The target was the serotype 2 fimbrial subunit of Bordetella pertussis.

Target sequence: DDGTIVITGTITDTTCVIEDPSGPNHTKVVQLPKISKNALKANGDQAGRTPFIIKLKDCPSSLGNGVKAYFEPGPTTDYSTGDLRAYKMVYATNPQTQLSNITAATEAQGVQVRISNLNDSKITMGANEATQQAAGFDPEVQTGGTSRTVTMRYLASYVKKNGDVEASAITTYVGFSVVYP

Starting minibinder sequence: EFRIDYFASSQEGDRQKLELVFAVTDDGKDPELRETDTIEFDPADEAEFFRKMKEAEERAEKIFEELLKQ

A model of the two together, with the target as the first chain:
């Protein structure tokens, strides 16, 4: 099985510029590795941990510590598990072409997608900003001036849920916004 | 104190591969010091992932300590 996560940023802030993911929609594709379904045996097992970054530039020199992502509730949010529902890819090698109708696709059995901090602590999908527990990151000097950069770092992985894991390519998505201190 | 400035993930055969860039500044001075590393691990092996990540961080830390000593 292999899996693709599309992570899309929302342009909601003029404090910093989102450098990564780039482009008008600030969309990042996180490609999880192919894994054997036997890597996901017991509920809660995780596999395919894949780091990703969200990078900000041109932040004001006055920006405080603890800048973090807020992973927004959306159609893929499973409020009962705090993870993202995964959907079988049917027709496309480009997961972004399936975004507009992703929840009409067949949900994969026995597996969801988890977003975590680098220390492996869970970031709870569907929680509000105060309780989601995404780690914050401090501004750093941006080369060539007084501006600051922030590099937020998180993990994505497969996570085993109740039910048998089917061999299938999967996709999901989650929006994010930036939370400034 | 140093940071991970870049991740790139790929897969070679049954192994997940990460390219890492570590960076540190000397009190915000330019140019910043940067060290690139690559690790490979079995995506099903949680312990290998965290061990290899920690080992890469430790290698970068040693290099930066030597460079900043001057």
């Amino acid at each position: 099985d292999d899996g693709t996560i599309v992570i899309t940023g929302t342009i909601t802030d003029t404090t910093c510029v989102i450098e990564d993911p780039s482009g008008p929609n600030h969309t990042k594709v996180v490609q999880l590795p192919k894994i054997s379904k036997n890597a996901l045996k017991a509920n809660g097992d995780q596999a395919g941990r894949t780091p990703f970054i969200i990078k900000l530039k041109d932040c004001p020199s006055s920006l405080g510590n603890g800048v973090k992502a807020y992973f927004e509730p959306g159609p893929t949010t499973d409020y009962s598990t705090g993870d993202l529902r995964a959907y079988k890819m049917v027709y496309a090698t480009n997961p972004q072409t399936q975004l507009s109708n992703i929840t009409a696709a067949t949900e994969a059995q026995g597996v969801q997608v988890r977003i975590s901090n680098l220390n492996d602590s869970k970031i709870t999908m569907g929680a509000n900003e105060a309780t989601q527990q995404a780690a914050g990151f401090d501004p750093e000097v941006q080369t060539g001036g007084t501006s600051r950069t922030v590099t937020m770092r998180y993990l994505a992985s497969y996570v085993k849920k109740n039910g048998d894991v089917e061999a299938s390519a999967i996709t999901t998505y989650v929006g994010f916004s930036v939370v400034y201190p | 104190e140093f940071r991970i400035d870049y991740f790139a993930s790929s897969q070679e055969g049954d192994r997940q591969k990460l390219e890492l860039v570590f960076a540190v500044t000397d009190d915000g001075k330019d140019p910043e010091l940067r060290e690139t590393d690559t690790i490979e691990f079995d995506p099903a092996d949680e312990a290998e992932f965290f061990r290899k990540m920690k080992e890469a961080e430790e290698r970068a830390e040693k290099i930066f300590e030597e460079l900043l000593k001057q």

All structures and effects on binding here were computational predictions, not measurements.

## Trial 1: positions 5 and 9

With Asp5 to Val and Ser9 to His, the binder was predicted to bind far worse than the starting design, which remained the template (the best design so far). In the binder's first strand, Asp5 had formed a salt bridge with target Lys55, while Ser9 had only grazed target Thr50. The variant could not be placed reliably on the target. Losing the salt bridge was a plausible cause, but neither substitution was tested alone.

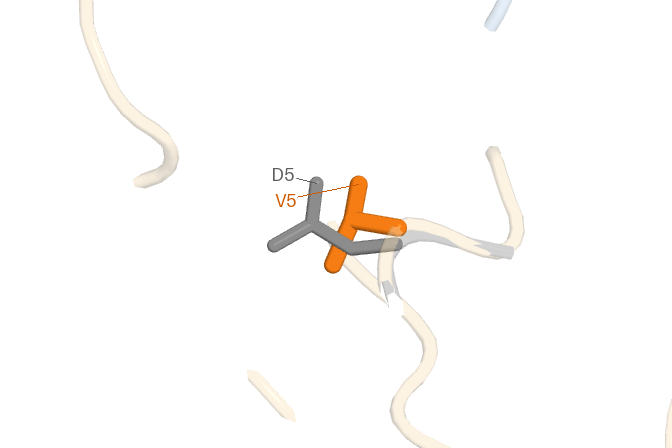
Asp5 to Val, with the old binder laid onto the new pose, the old side chain gray and the new one orange; target residues, otherwise blue, are too distant to appear. Here and below, any dashes link polar atoms that lie close in one sampled model; the text follows the consensus of the predictions, so the two can differ.

## Trial 2: position 7

Engineered into the template, Phe7 to Val tightened predicted binding and was carried forward. The first-strand phenylalanine had rested against target Pro51, Phe52, Ile53, Leu118 and Arg153, whereas valine reached only Pro51. This shrinking contact did not explain the gain. Possibly the compact, β-branched valine suited the strand better.

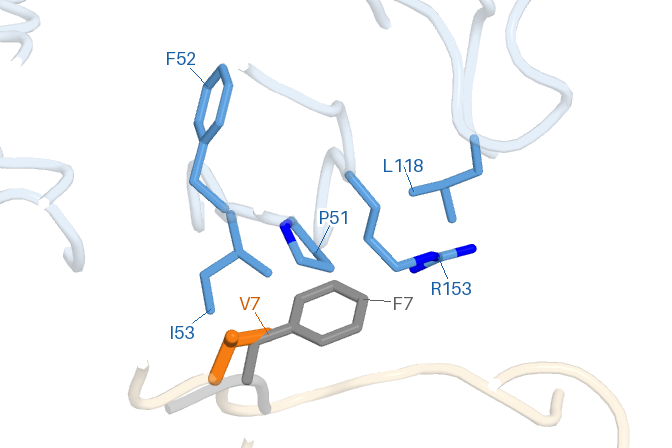
Phe7 to Val, with target Pro51, Phe52, Ile53, Leu118 and Arg153.

## Trial 3: positions 1 and 7

As a result of Glu1 to Lys and Val7 to Leu, predicted affinity fell, and the template was kept. Lysine removed a like-charge pairing between the binder's first residue and target Glu140, but scarcely touched that glutamate. Leucine met target Pro51, as valine had. Binder Arg3 lost its salt bridge with target Glu140, and binder Gln11 its packing against target Lys34, but neither substitution could be singled out.

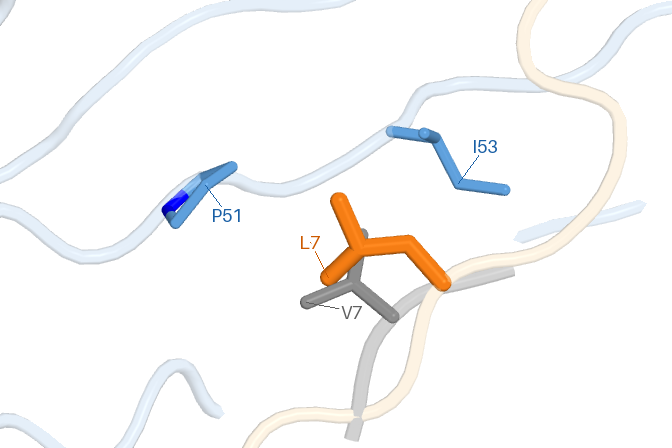
Val7 to Leu, with target Pro51 and Ile53.

## Trial 4: positions 1 and 4

Carrying Glu1 to Gly and Ile4 to Leu, the binder improved in modelled binding and became the template. Glycine replaced the like-charge pairing with a backbone hydrogen bond to target Glu140. In the first strand, Leu4 lay against target Arg153 as isoleucine had, and binder Asp5 gained a hydrogen bond to target Thr151. Relief of repulsion was a reasonable explanation, although this trial did not isolate it.

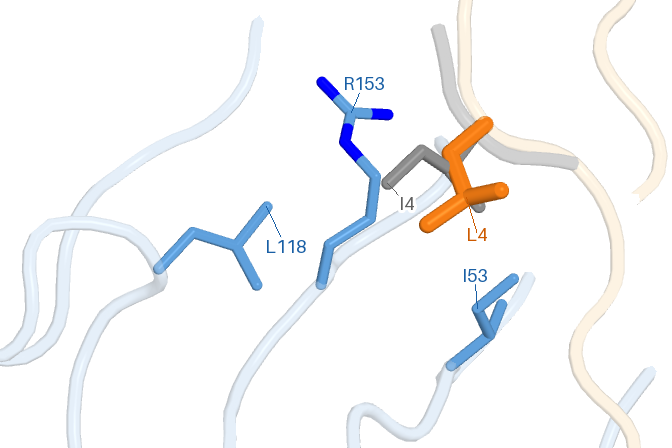
Ile4 to Leu, with target Ile53, Leu118 and Arg153.

## Trial 5: positions 6 and 50

Computationally, the binder carrying Tyr6 to Val and Phe50 to Lys bound far less favorably than the template, which stayed. Tyr6, in the first strand, had merely brushed target Ile53, but Phe50, in the helix, had leaned on target Arg49 and Asp120. No dependable complex emerged for the variant. An aromatic ring can lie against an arginine, whereas lysine brings a like charge, which may have contributed.

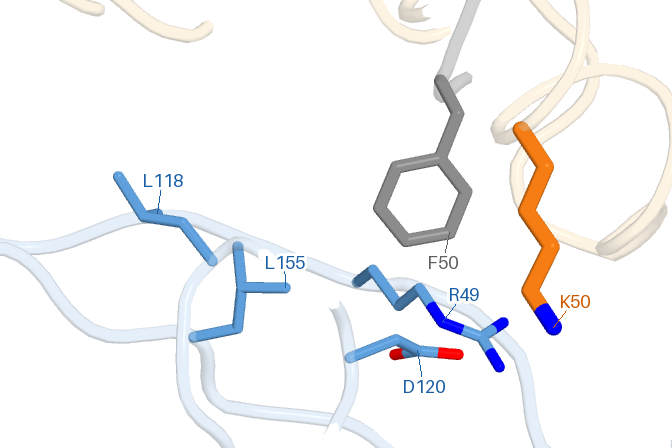
Phe50 to Lys, with target Arg49, Leu118, Asp120 and Leu155.

## Trial 6: position 16

Calculations indicated that Gln16 to Met was roughly neutral toward complex formation, and it was not adopted. From the second strand, glutamine had touched target Pro33 and hydrogen-bonded to target Thr50 and the backbone of target Arg49. Methionine gave up those bonds and packed against Pro33 and Thr50, so nonpolar contact apparently compensated.

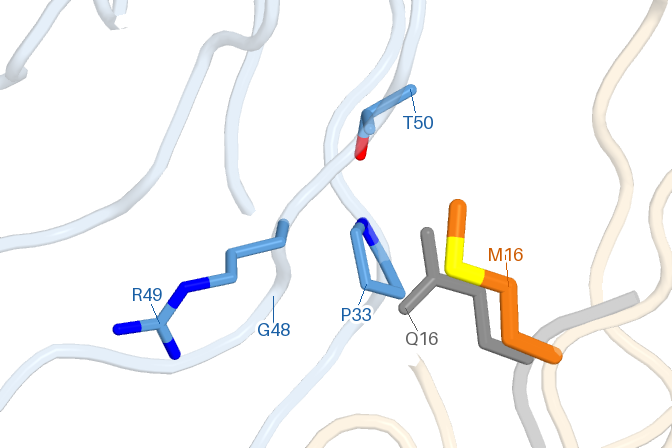
Gln16 to Met, with target Pro33, Gly48, Arg49 and Thr50.

## Trial 7: positions 1 and 4

When Gly1 to Asn and Leu4 to Ile were made, the binder was expected to bind about equally well, and the template stood. Asparagine packed against target Glu140 in place of glycine's backbone hydrogen bond, and isoleucine kept the contact with target Arg153. This variant differed from the trial 2 design only in having Asn1 for Glu1, suggesting that removing the glutamate had driven the gain in trial 4.

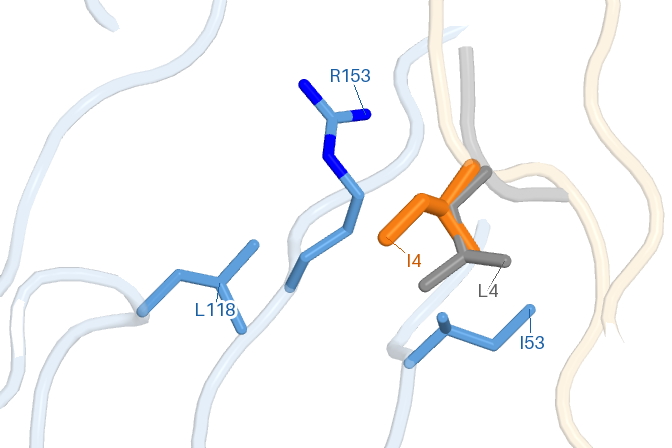
Leu4 to Ile, with target Ile53, Leu118 and Arg153.

## Trial 8: positions 5 and 7

Introduced into the template, Asp5 to Tyr and Val7 to Leu greatly loosened predicted binding and were dropped. Tyrosine touched and hydrogen-bonded to target Lys55, but lacked aspartate's salt bridge to it and hydrogen bond to target Thr151. Leucine kept valine's contact with target Pro51 but not the one with target Ile53. As in trial 1, a large loss accompanied removal of Asp5, suggesting that its charge mattered, though leucine may have shared the blame.

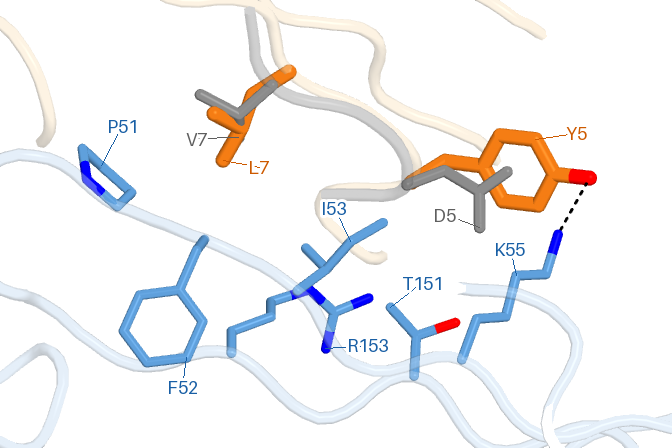
Asp5 to Tyr and Val7 to Leu, with target Pro51, Ile53, Lys55 and Thr151 among the residues drawn.

## Trial 9: position 50

Following Phe50 to Asp, computed affinity dropped sharply, and the template was unchanged. The ring that had covered target Arg49 and Asp120 was gone, and the binder's placement became uncertain. Aspartate might have paired with that arginine, but it offered little packing surface and could have been repelled by target Asp120. Here the loss belonged to position 50 alone.

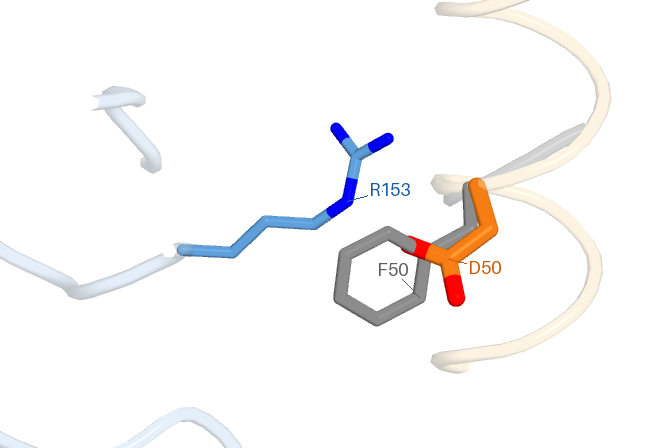
Phe50 to Asp, with the old binder laid onto the new pose and target Arg153 drawn.

## Trial 10: positions 50 and 69

Bearing Phe50 to Ile and Lys69 to Ser, the binder was impaired in predicted binding, so neither was kept. Helix position 69 made no lasting target contact with either side chain. Isoleucine did not maintain phenylalanine's contacts with target Arg49 and Asp120, and neighboring binder Phe49 lost its hold on target Pro51. Hydrophobicity alone therefore seemed insufficient at position 50.

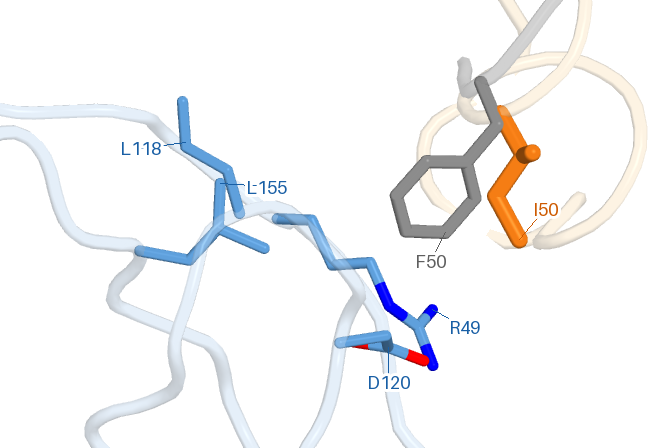
Phe50 to Ile, with target Arg49, Leu118, Asp120 and Leu155.

## Trial 11: positions 1 and 28

In the calculations, the binder with Gly1 to Tyr and Gly28 to Leu bound much less favorably than the template and was set aside. Tyr1 traded the backbone hydrogen bond to target Glu140 for a bond to the backbone of target Pro139, and packed against both. Leu28 lost glycine's faint contact with target Val141. Binder Leu4, Asp5 and Val7 also gave up some contacts while others formed nearby, so bulk in either loop may have shifted the first strand.

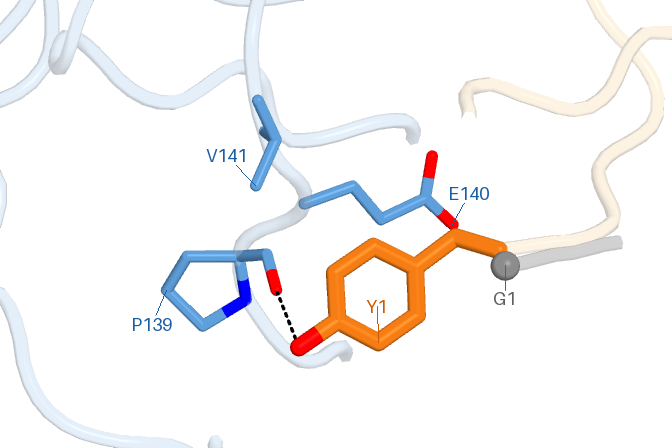
Gly1 to Tyr, with target Pro139, Glu140 and Val141.

## Trial 12: positions 6 and 31

Modelling indicated that Tyr6 to Asp and Pro31 to Arg favored complex formation, and both entered the template. Their own contacts did not explain this: Asp6 exchanged a light touch on target Ile53 for a like charge near target Asp20, and third-strand Arg31 just reached target Thr143, where proline had made no steady contact. However, binder Asp5 gained a backbone hydrogen bond to target Lys55, and binder Ser9 bonded to the backbone of target Gln31. The pair may have helped the sheet settle against the target.

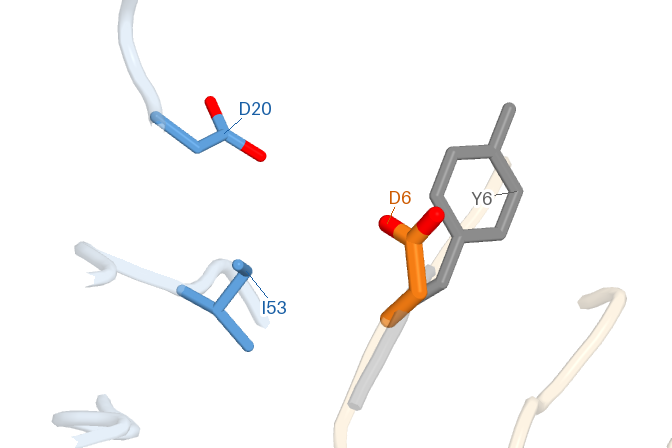
Tyr6 to Asp, with target Asp20 and Ile53.

## Trial 13: positions 1 and 3

With Gly1 to Asn and Arg3 to Lys, the binder was predicted to bind worse, and the template was retained. Asparagine again replaced the backbone hydrogen bond to target Glu140 with packing. In the first strand, Arg3 had rested against that glutamate, whereas lysine formed a salt bridge with it and a hydrogen bond to target Thr151. These contacts did not account for the loss, although the tolerance of asparagine in trial 7 pointed tentatively to lysine.

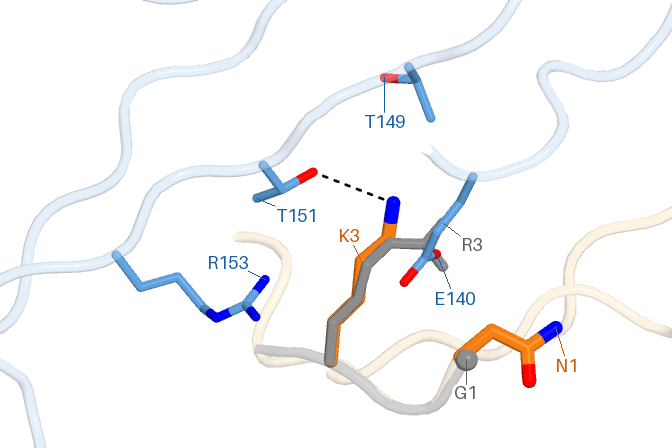
Arg3 to Lys and Gly1 to Asn, with target Glu140, Thr149, Thr151 and Arg153.

## Trial 14: positions 1 and 49

Built into the template, Gly1 to Tyr and Phe49 to Leu greatly weakened computed binding and were not kept. Tyrosine lay against target Glu140 without glycine's hydrogen bond. In the helix, Phe49 had spanned target Arg49, Pro51 and Leu155, while leucine reached only Arg49. Lost hydrophobic packing was a plausible cause, but Tyr1 had also accompanied the large loss in trial 11.

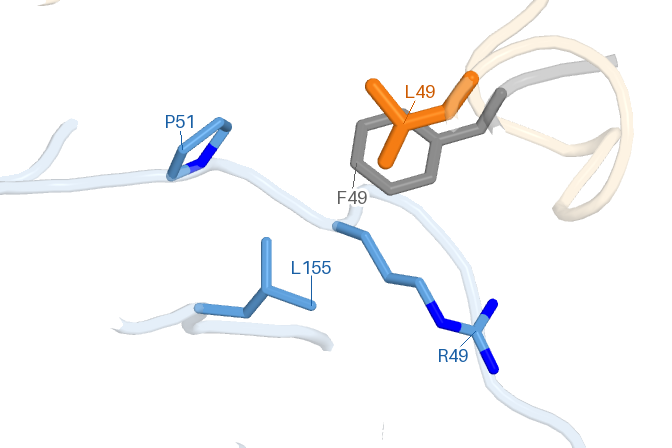
Binder Phe49 to Leu, with target Arg49, Pro51 and Leu155.

## What the predictions favored

The best design came from trial 12 and was predicted to bind far better than the start. It carried Glu1 to Gly, Ile4 to Leu, Tyr6 to Asp, Phe7 to Val and Pro31 to Arg.

Final sequence: GFRLDDVASSQEGDRQKLELVFAVTDDGKDRELRETDTIEFDPADEAEFFRKMKEAEERAEKIFEELLKQ

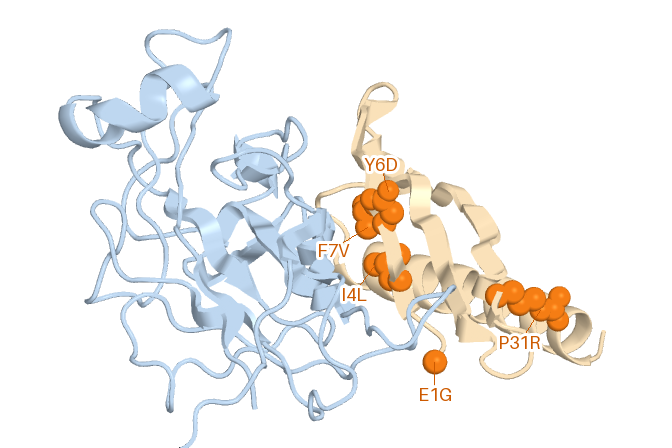
The final complex, with the target pale blue, the binder pale orange and side chains that differ from the start as orange spheres.

Along the binder's first strand, the predictions favored aspartate at position 5 facing target Lys55, a compact valine at 7 against target Pro51, and leucine or isoleucine at 4 against target Arg153. Near target Glu140, they favored a small, uncharged residue at binder position 1 and, tentatively, arginine at 3. Binder position 16 accepted glutamine or methionine, and Asp6 and Arg31 were supported only as a pair. In the helix, the predictions favored phenylalanine at 50, against target Arg49 and Asp120, and less certainly at 49, against target Arg49, Pro51 and Leu155.

The clearest things to avoid in the binder were aspartate at 50 and phenylalanine at 7. Paired substitutions also argued against other nonaromatic residues at 49 or 50, loss of the acid at 5, leucine at 7, and a charged residue or tyrosine at 1.